A phenylalanine side chain stands out from a helix at this binding site, with histidines and aliphatic residues along the same helix and polar, charged patches beyond. The target is a DNA-binding MarR family transcriptional regulator from Eubacteriales.

Target sequence: MANQSGRADEDIFHFLVCVHSALTKPFEDHFRGKFTSLQLNALCVLCANGPMTMSELAASLHTPRQQMSRMIEKLYEEGHIVRSLDTRDRRKIRISVSETTAKEITNGREKFDKALKSALNGFSEADYKDFNAAVRIVNRILTKIPQKE

Starting minibinder, 73 residues: SLSLWQLTGTAFTLAAVYHFEAAGDEENAARARSRMQRLQTAIENGDDERIDDILDDESDLELMDEFDRRFRQ

A model of the two together, with the target as the first chain:
């Protein structure tokens, strides 16, 4: 058991390191010096979902509203987000990504997606099939990991 | 629990510690250990903002880039 458990832990560790090197770090490097990881996550969520209230964004990022407010204020000061009144509740502020920053986020995602597709084009049909099967297994397992409230 | 982003960044930092120690690169090993210790404390405290701040610390970018170059070889 110790050897099997220890080897499985080693494989998971190596997988995480490979994911960071192959996927996470290149995406972060594209935005090097522009955004923190939390800022980048917030901008990606806003780009995907459109305008959100502070409460909706905080819930989506699993981040306390006070911490979220500080981060959003900095993004606003730097011109990356736009604030508007909620049409249904004028006491609420809706947050969206500025047009310029949204284009930057979209371009970074598209460049990353193209690089991934290009790397996969070197796969045989069997390699692609194996890769997809492995990704589906990993995705299924990862949905069992609890999310922060 | 940590986000996938936090998990991969933390694992990458620990891998840097192991790499620099094995290479005998004590200057970079000490820097990587310091970063890892700060991460470990923030994780134990459940301080997500602090974890993200450490992972985004620009003073460590050169260190992580150097490990990444060595890891990819």
């Amino acid at each position: 058991m110790a050897n099997q458990s220890g080897r499985a832990d080693e494989d998971i560790f190596h997988f995480l390191v490979c994911v960071h090197s192959a996927l996470t770090k290149p995406f972060e490097d594209h935005f090097r010096g522009k955004f923190t990881s939390l800022q980048l996550n917030a901008l990606c969520v806003l780009c995907a979902n459109g305008p959100m209230t502070m409460s909706e964004l905080a819930a989506s990022l699993h981040t306390p509203r006070q911490q979220m407010s500080r981060m959003i204020e900095k993004l606003y000061e730097e011109g990356h987000i736009v604030r508007s009144l909620d049409t249904r509740d004028r006491r609420k502020i809706r947050i969206s990504v500025s047009e310029t920053t949204a284009k930057e986020i979209t371009n970074g995602r598209e460049k990353f997606d193209k690089a991934l597709k290009s790397a996969l084009n070197g796969f045989s049909e069997a390699d692609y099939k194996d890769f997809n099967a492995a990704v589906r297994i990993v995705n299924r397992i990862l949905t069992k990991i609890p999310q922060k409230e | 629990s940590l986000s996938l982003w936090q998990l991969t960044g933390t694992a990458f930092t620990l891998a840097a510690v192991y790499h620099f120690e094995a290479a005998g690169d004590e200057e970079n090993a000490a820097r990587a250990r310091s970063r890892m210790q700060r991460l470990q404390t923030a994780i134990e405290n459940g301080d997500d903002e602090r974890i993200d701040d450490i992972l985004d610390d620009e003073s460590d970018l050169e260190l992580m880039d150097e490990f990444d170059r060595r890891f990819r070889q």

The binder's first helix lays Ala11, Leu14, Ala15 and Tyr18 around that phenylalanine, target Phe13. Helix 3 reaches target Ser37, Gln67 and Arg70, while helix 4 runs past target Ser21, Lys25 and Arg32. Every structure and every effect on binding described here is predicted by computation, not measured. Each design is one mutation of the template, meaning the best design so far, and is compared with it.

## Design 1: Glu58 to Arg

The Glu58 to Arg variant, modelled in complex with the target, seems to bind about as well as the template. Glu58, on helix 4, only grazes target Gly33. Arginine sits more closely against Gly33 but brings its positive charge near target Arg32, so a small gain and a small penalty may cancel. The template is unchanged.

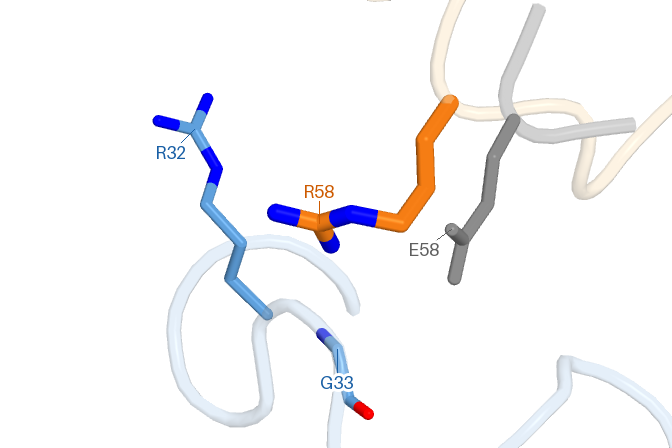
Glu58 to Arg beside target Arg32 and Gly33, with the old side chain gray, the new one orange and target residues blue. These views use one predicted model apiece and draw its polar contacts as dashes; the description keeps to bonds found in a majority of the models.

## Design 2: Glu49 to Phe

The predicted effect of Glu49 to Phe on binding is strongly detrimental. Glu49, on helix 3, lies against target Gln67 and forms a salt bridge with target Arg70. Phenylalanine cannot make that bridge, but the variant has no reliable placement on the target, so the cause of so large a drop stays open. Glu49 is kept.

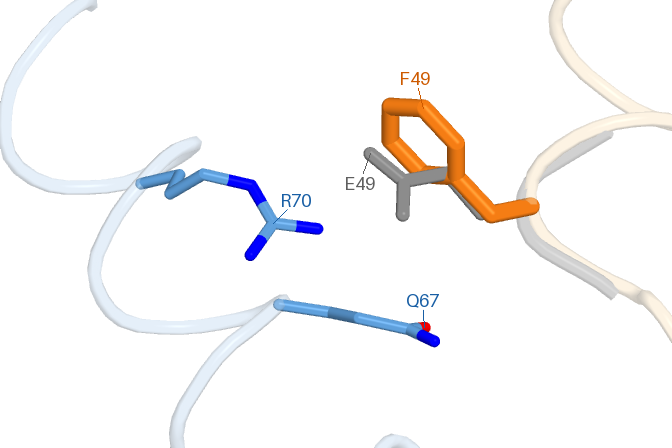
Glu49 to Phe, overlaid on the template's pose, with target Gln67 and Arg70.

## Design 3: Leu14 to Trp

With Leu14 to Trp, the predicted affinity for the target falls sharply. Leu14 is part of the helix 1 surface that cups target Phe13. The tryptophan variant cannot be positioned with confidence; perhaps the indole is too bulky for a space that suits leucine. The mutation is dropped.

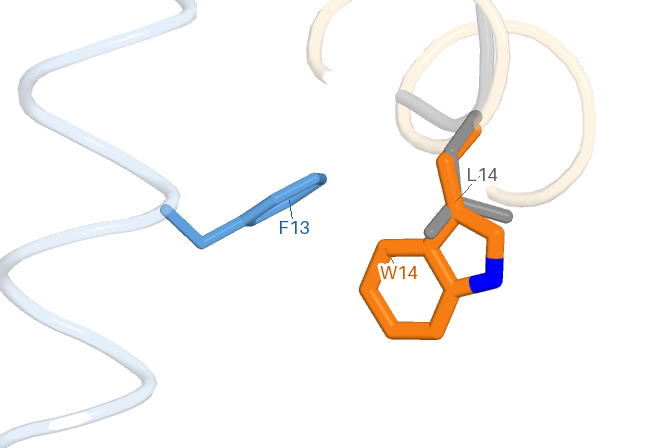
Leu14 to Trp, superimposed on the template's pose, next to target Phe13.

## Design 4: Asp52 to Glu

Modelled with the target, the Asp52 to Glu variant appears little different as a binder. Asp52, on helix 3, skims target Leu38, and the longer glutamate makes only glancing contact with Leu38 and neighbouring Ser37. Elsewhere, binder Asp65 loses its salt bridge to target Arg32, without an evident net cost. The template stands.

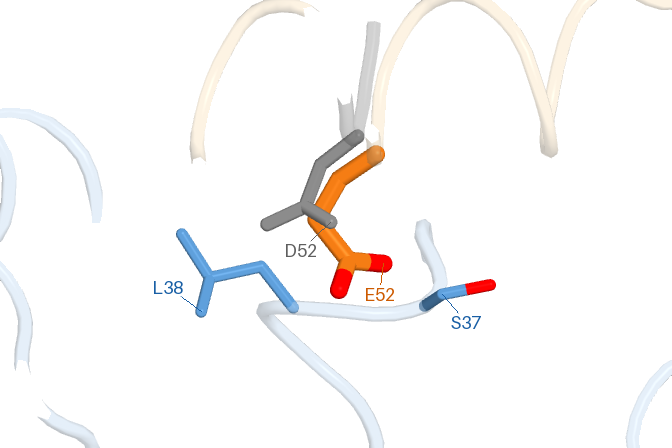
Asp52 to Glu near target Ser37 and Leu38.

## Design 5: Phe71 to Ala

The computed effect of Phe71 to Ala on binding is severely unfavorable. On helix 4, the Phe71 ring covers target His14, Val17 and Ser21. No dependable complex emerges with alanine, whose methyl group probably leaves much of that surface uncovered. Phe71 stays.

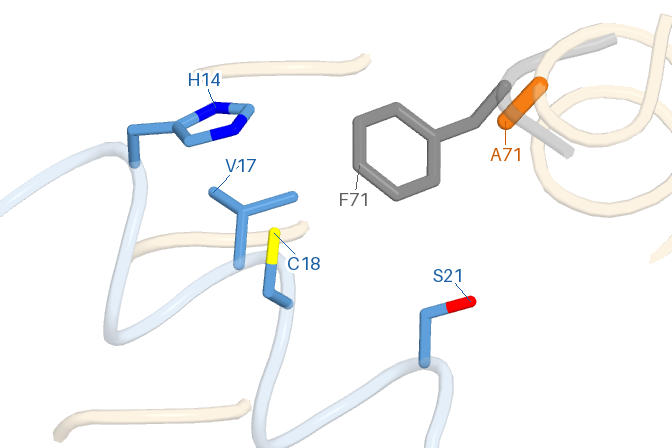
Phe71 to Ala, laid onto the template's pose, with target His14, Val17, Cys18 and Ser21.

## Design 6: Ala15 to Val

With Ala15 to Val, the expected affinity drops steeply. Ala15, on helix 1, nestles against target Phe13 and Val17, whereas the variant's position on the target is uncertain. Valine is more hydrophobic, but its branched side chain may hold the two helices apart, and it favors a helix less than alanine does. The template keeps alanine.

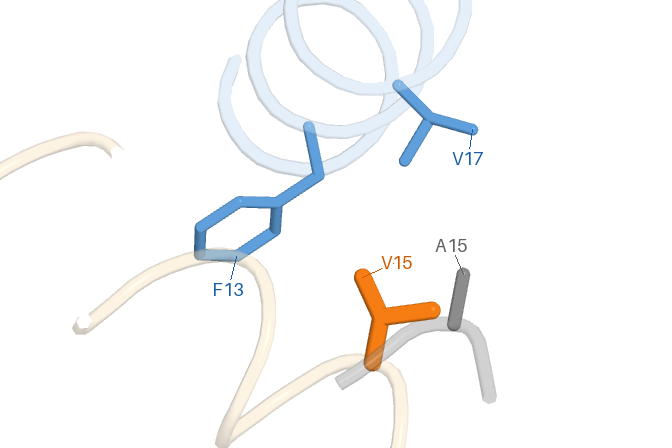
Ala15 to Val with target Phe13 and Val17.

## Design 7: Ser1 to Tyr

The Ser1 to Tyr variant is, in the model, seemingly a far weaker binder. Ser1 sits in the loop at the binder's amino terminus and just brushes target Gln147. The variant yields no trustworthy arrangement with the target, and such a slight original contact does not explain the loss. Ser1 is retained.

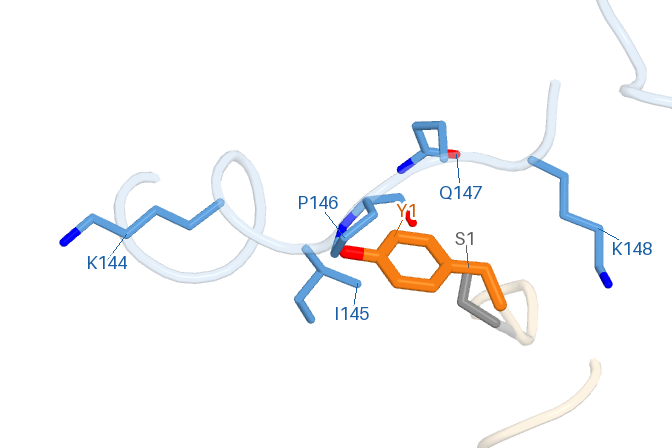
Ser1 to Tyr, overlaid on the template's pose, beside target Lys144 through Lys148.

## Design 8: Ala15 to Thr

Ala15 to Thr has a strongly detrimental effect on predicted binding. Alanine's fit against target Phe13 and Val17 again gives way to an uncertain complex. Threonine is polar and valine is not, but both branch at the beta carbon, which suggests that size or shape is the shared problem. Ala15 remains.

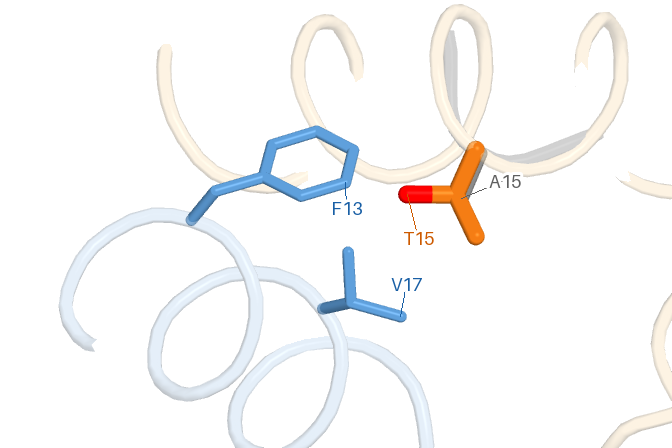
Ala15 to Thr, placed in the template's pose, with target Phe13 and Val17.

## Design 9: Tyr18 to Arg

With Tyr18 to Arg, the predicted affinity rises. Tyr18, on helix 1, rests against target Phe13. Arginine preserves that contact and adds a salt bridge to target Glu10. Its long side chain plausibly does both jobs, lying along the ring while its charged tip reaches the carboxylate. This design becomes the template.

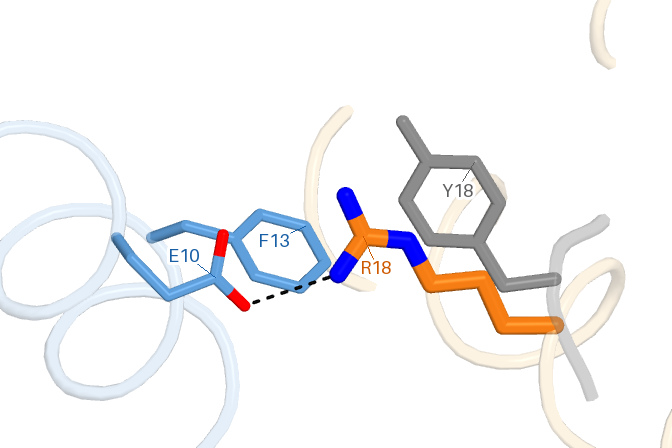
Tyr18 to Arg with target Glu10 and Phe13.

## Design 10: Glu49 to Tyr

The Glu49 to Tyr variant, modelled on the target, seems about equal to the template as a binder. Tyrosine keeps glutamate's contact with target Gln67 and gives up the salt bridge to target Arg70, so that bridge appears dispensable here. The contacts do not explain the contrast with phenylalanine; both the hydroxyl and the template differ. Glu49 is carried forward.

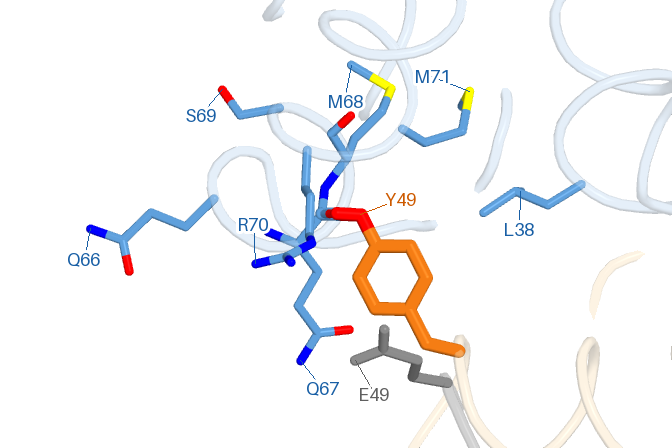
Glu49 to Tyr among target Leu38 and Gln66 through Met71.

## Design 11: Asp56 to Leu

The effect of Asp56 to Leu on binding is predicted to be detrimental. Asp56, on helix 3, touches target Thr36 and hydrogen bonds to both the backbone and side chain of target Ser37. Leucine contacts target Glu28, Thr36 and Ser37, but its side chain cannot accept hydrogen bonds, the likely cost. Binder Asp52 also settles against Ser37, and binder Asp65 loses its bridge to target Arg32. Asp56 is kept.

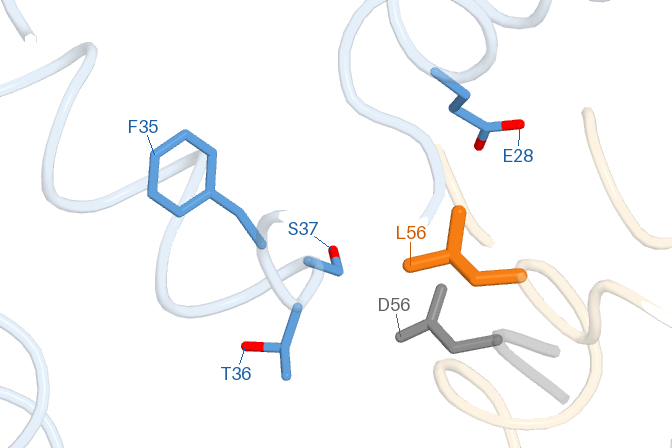
Asp56 to Leu with target Glu28, Phe35, Thr36 and Ser37.

## Design 12: Asp52 to Asn

With Asp52 to Asn, the computed affinity rises greatly. In the current template, Asp52 hydrogen bonds to target Gln67. Asparagine holds that bond and also lies against target Leu38, perhaps because a neutral amide is easier to bury beside leucine than a carboxylate.

The interface shifts elsewhere too: binder Ser3 meets target His62, binder Asp48 meets target Pro64, and binder Trp5 trades packing against target Glu28 for Leu38. Asn52 joins Arg18 in the template.

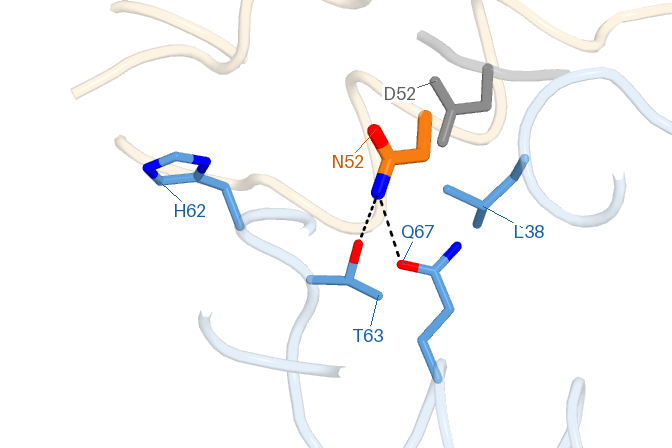
Asp52 to Asn with target Leu38, His62, Thr63 and Gln67.

## Design 13: Glu49 to Pro

In the modelled complex, the Glu49 to Pro variant is seemingly a weaker binder. Proline keeps the contact with target Gln67, adds a backbone hydrogen bond to it and reaches target Pro64, but loses the bridge to target Arg70. Tyrosine gives up that bridge at no clear cost, so proline's constraint on the helix 3 backbone may contribute. The template is unchanged.

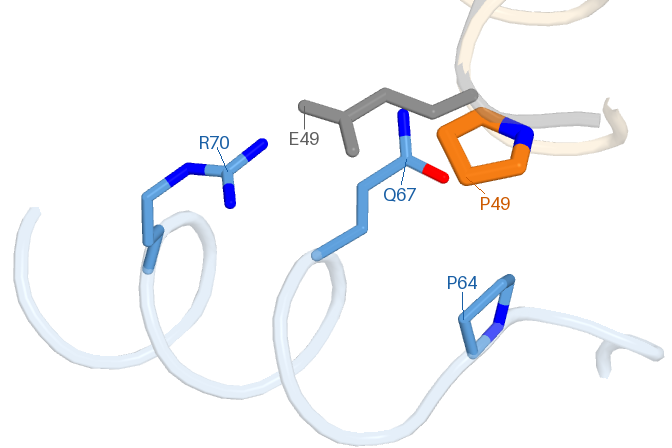
Glu49 to Pro with target Pro64, Gln67 and Arg70.

## Design 14: Asp65 to Glu

The predicted effect of Asp65 to Glu on binding is unfavorable. At this helix 4 position, both acids form salt bridges with target Lys25 and Arg32, and both sit near the like charge of target Asp29. The partners are the same and do not explain the decline, though the extra methylene might fit less comfortably. Asp65 stays.

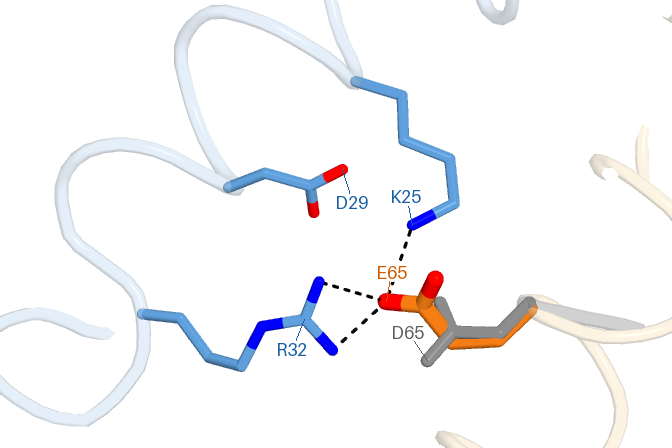
Asp65 to Glu among target Lys25, Asp29 and Arg32.

## Design 15: Asp48 to Met

With Asp48 to Met, the modelled affinity increases. Both side chains lean on target Pro64 from helix 3, but flexible, nonpolar methionine is probably a better match for the proline ring. New hydrogen bonds may also help, linking the backbone of binder Ser1 to target His62, and binder Gln6 to the His62 backbone. Met48 enters the template.

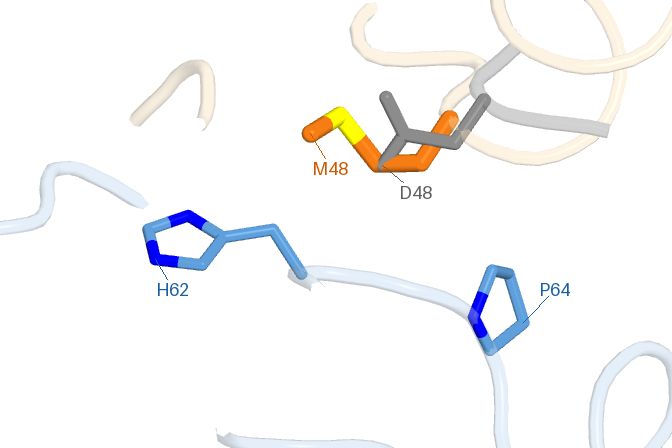
Asp48 to Met beside target His62 and Pro64.

## Design 16: Asp68 to Lys

The Asp68 to Lys variant, modelled with the target, appears to be a much weaker binder. Asp68, on helix 4, hydrogen bonds to target Ser21 and lies against target Lys25. Lysine loses the hydrogen bond, contacts target Lys25 and Pro26, and forms a salt bridge with target Asp29. The new bridge presumably cannot repay the lost bond and the placement of a positive charge beside Lys25. Asp68 is retained.

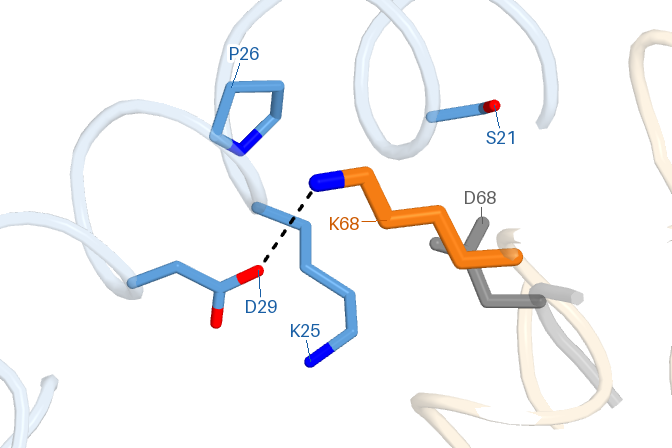
Asp68 to Lys with target Ser21, Lys25, Pro26 and Asp29.

## The best design

The best design carries Tyr18 to Arg, Asp48 to Met and Asp52 to Asn. It is predicted to bind far better than the start, and its interface is modelled with confidence.

Final sequence: SLSLWQLTGTAFTLAAVRHFEAAGDEENAARARSRMQRLQTAIENGDMERINDILDDESDLELMDEFDRRFRQ

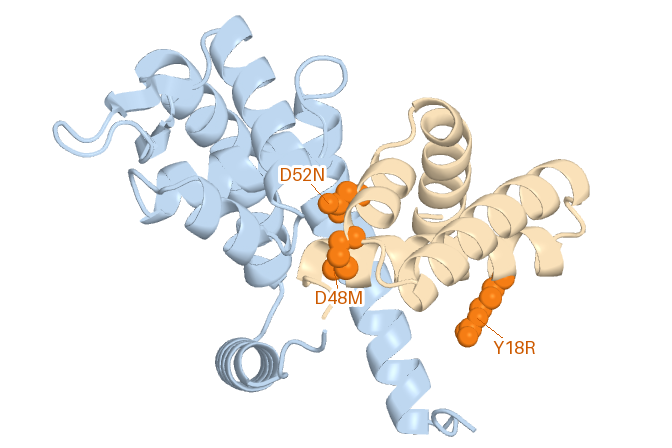
The whole final complex, with the target pale blue, the binder pale orange, and binder Arg18, Met48 and Asn52 as orange spheres.

## What this target wants

The predictions favor a close hydrophobic fit around target Phe13 and Val17: leucine at binder position 14, a small alanine at 15 and a broad phenylalanine ring at 71. At the rim, they favor arginine at 18, which touches Phe13 while pairing with target Glu10.

On helix 3, they favor uncharged side chains facing nonpolar target residues, with methionine at 48 against Pro64 and asparagine at 52 beside Leu38, where it also hydrogen bonds to Thr63 and Gln67. Aspartate is preferred at binder position 56 for target Ser37, at 65 for target Lys25 and Arg32, and at 68 for target Ser21. Position 49 accepts glutamate or tyrosine, and 58 glutamate or arginine.

The predictions argue against tryptophan at 14, beta branching at 15, removing the ring at 71, tyrosine at 1, and phenylalanine or proline at 49. They also disfavor trading the hydrogen bonds of Asp56 for nonpolar contact, lengthening Asp65, or reversing the charge of Asp68.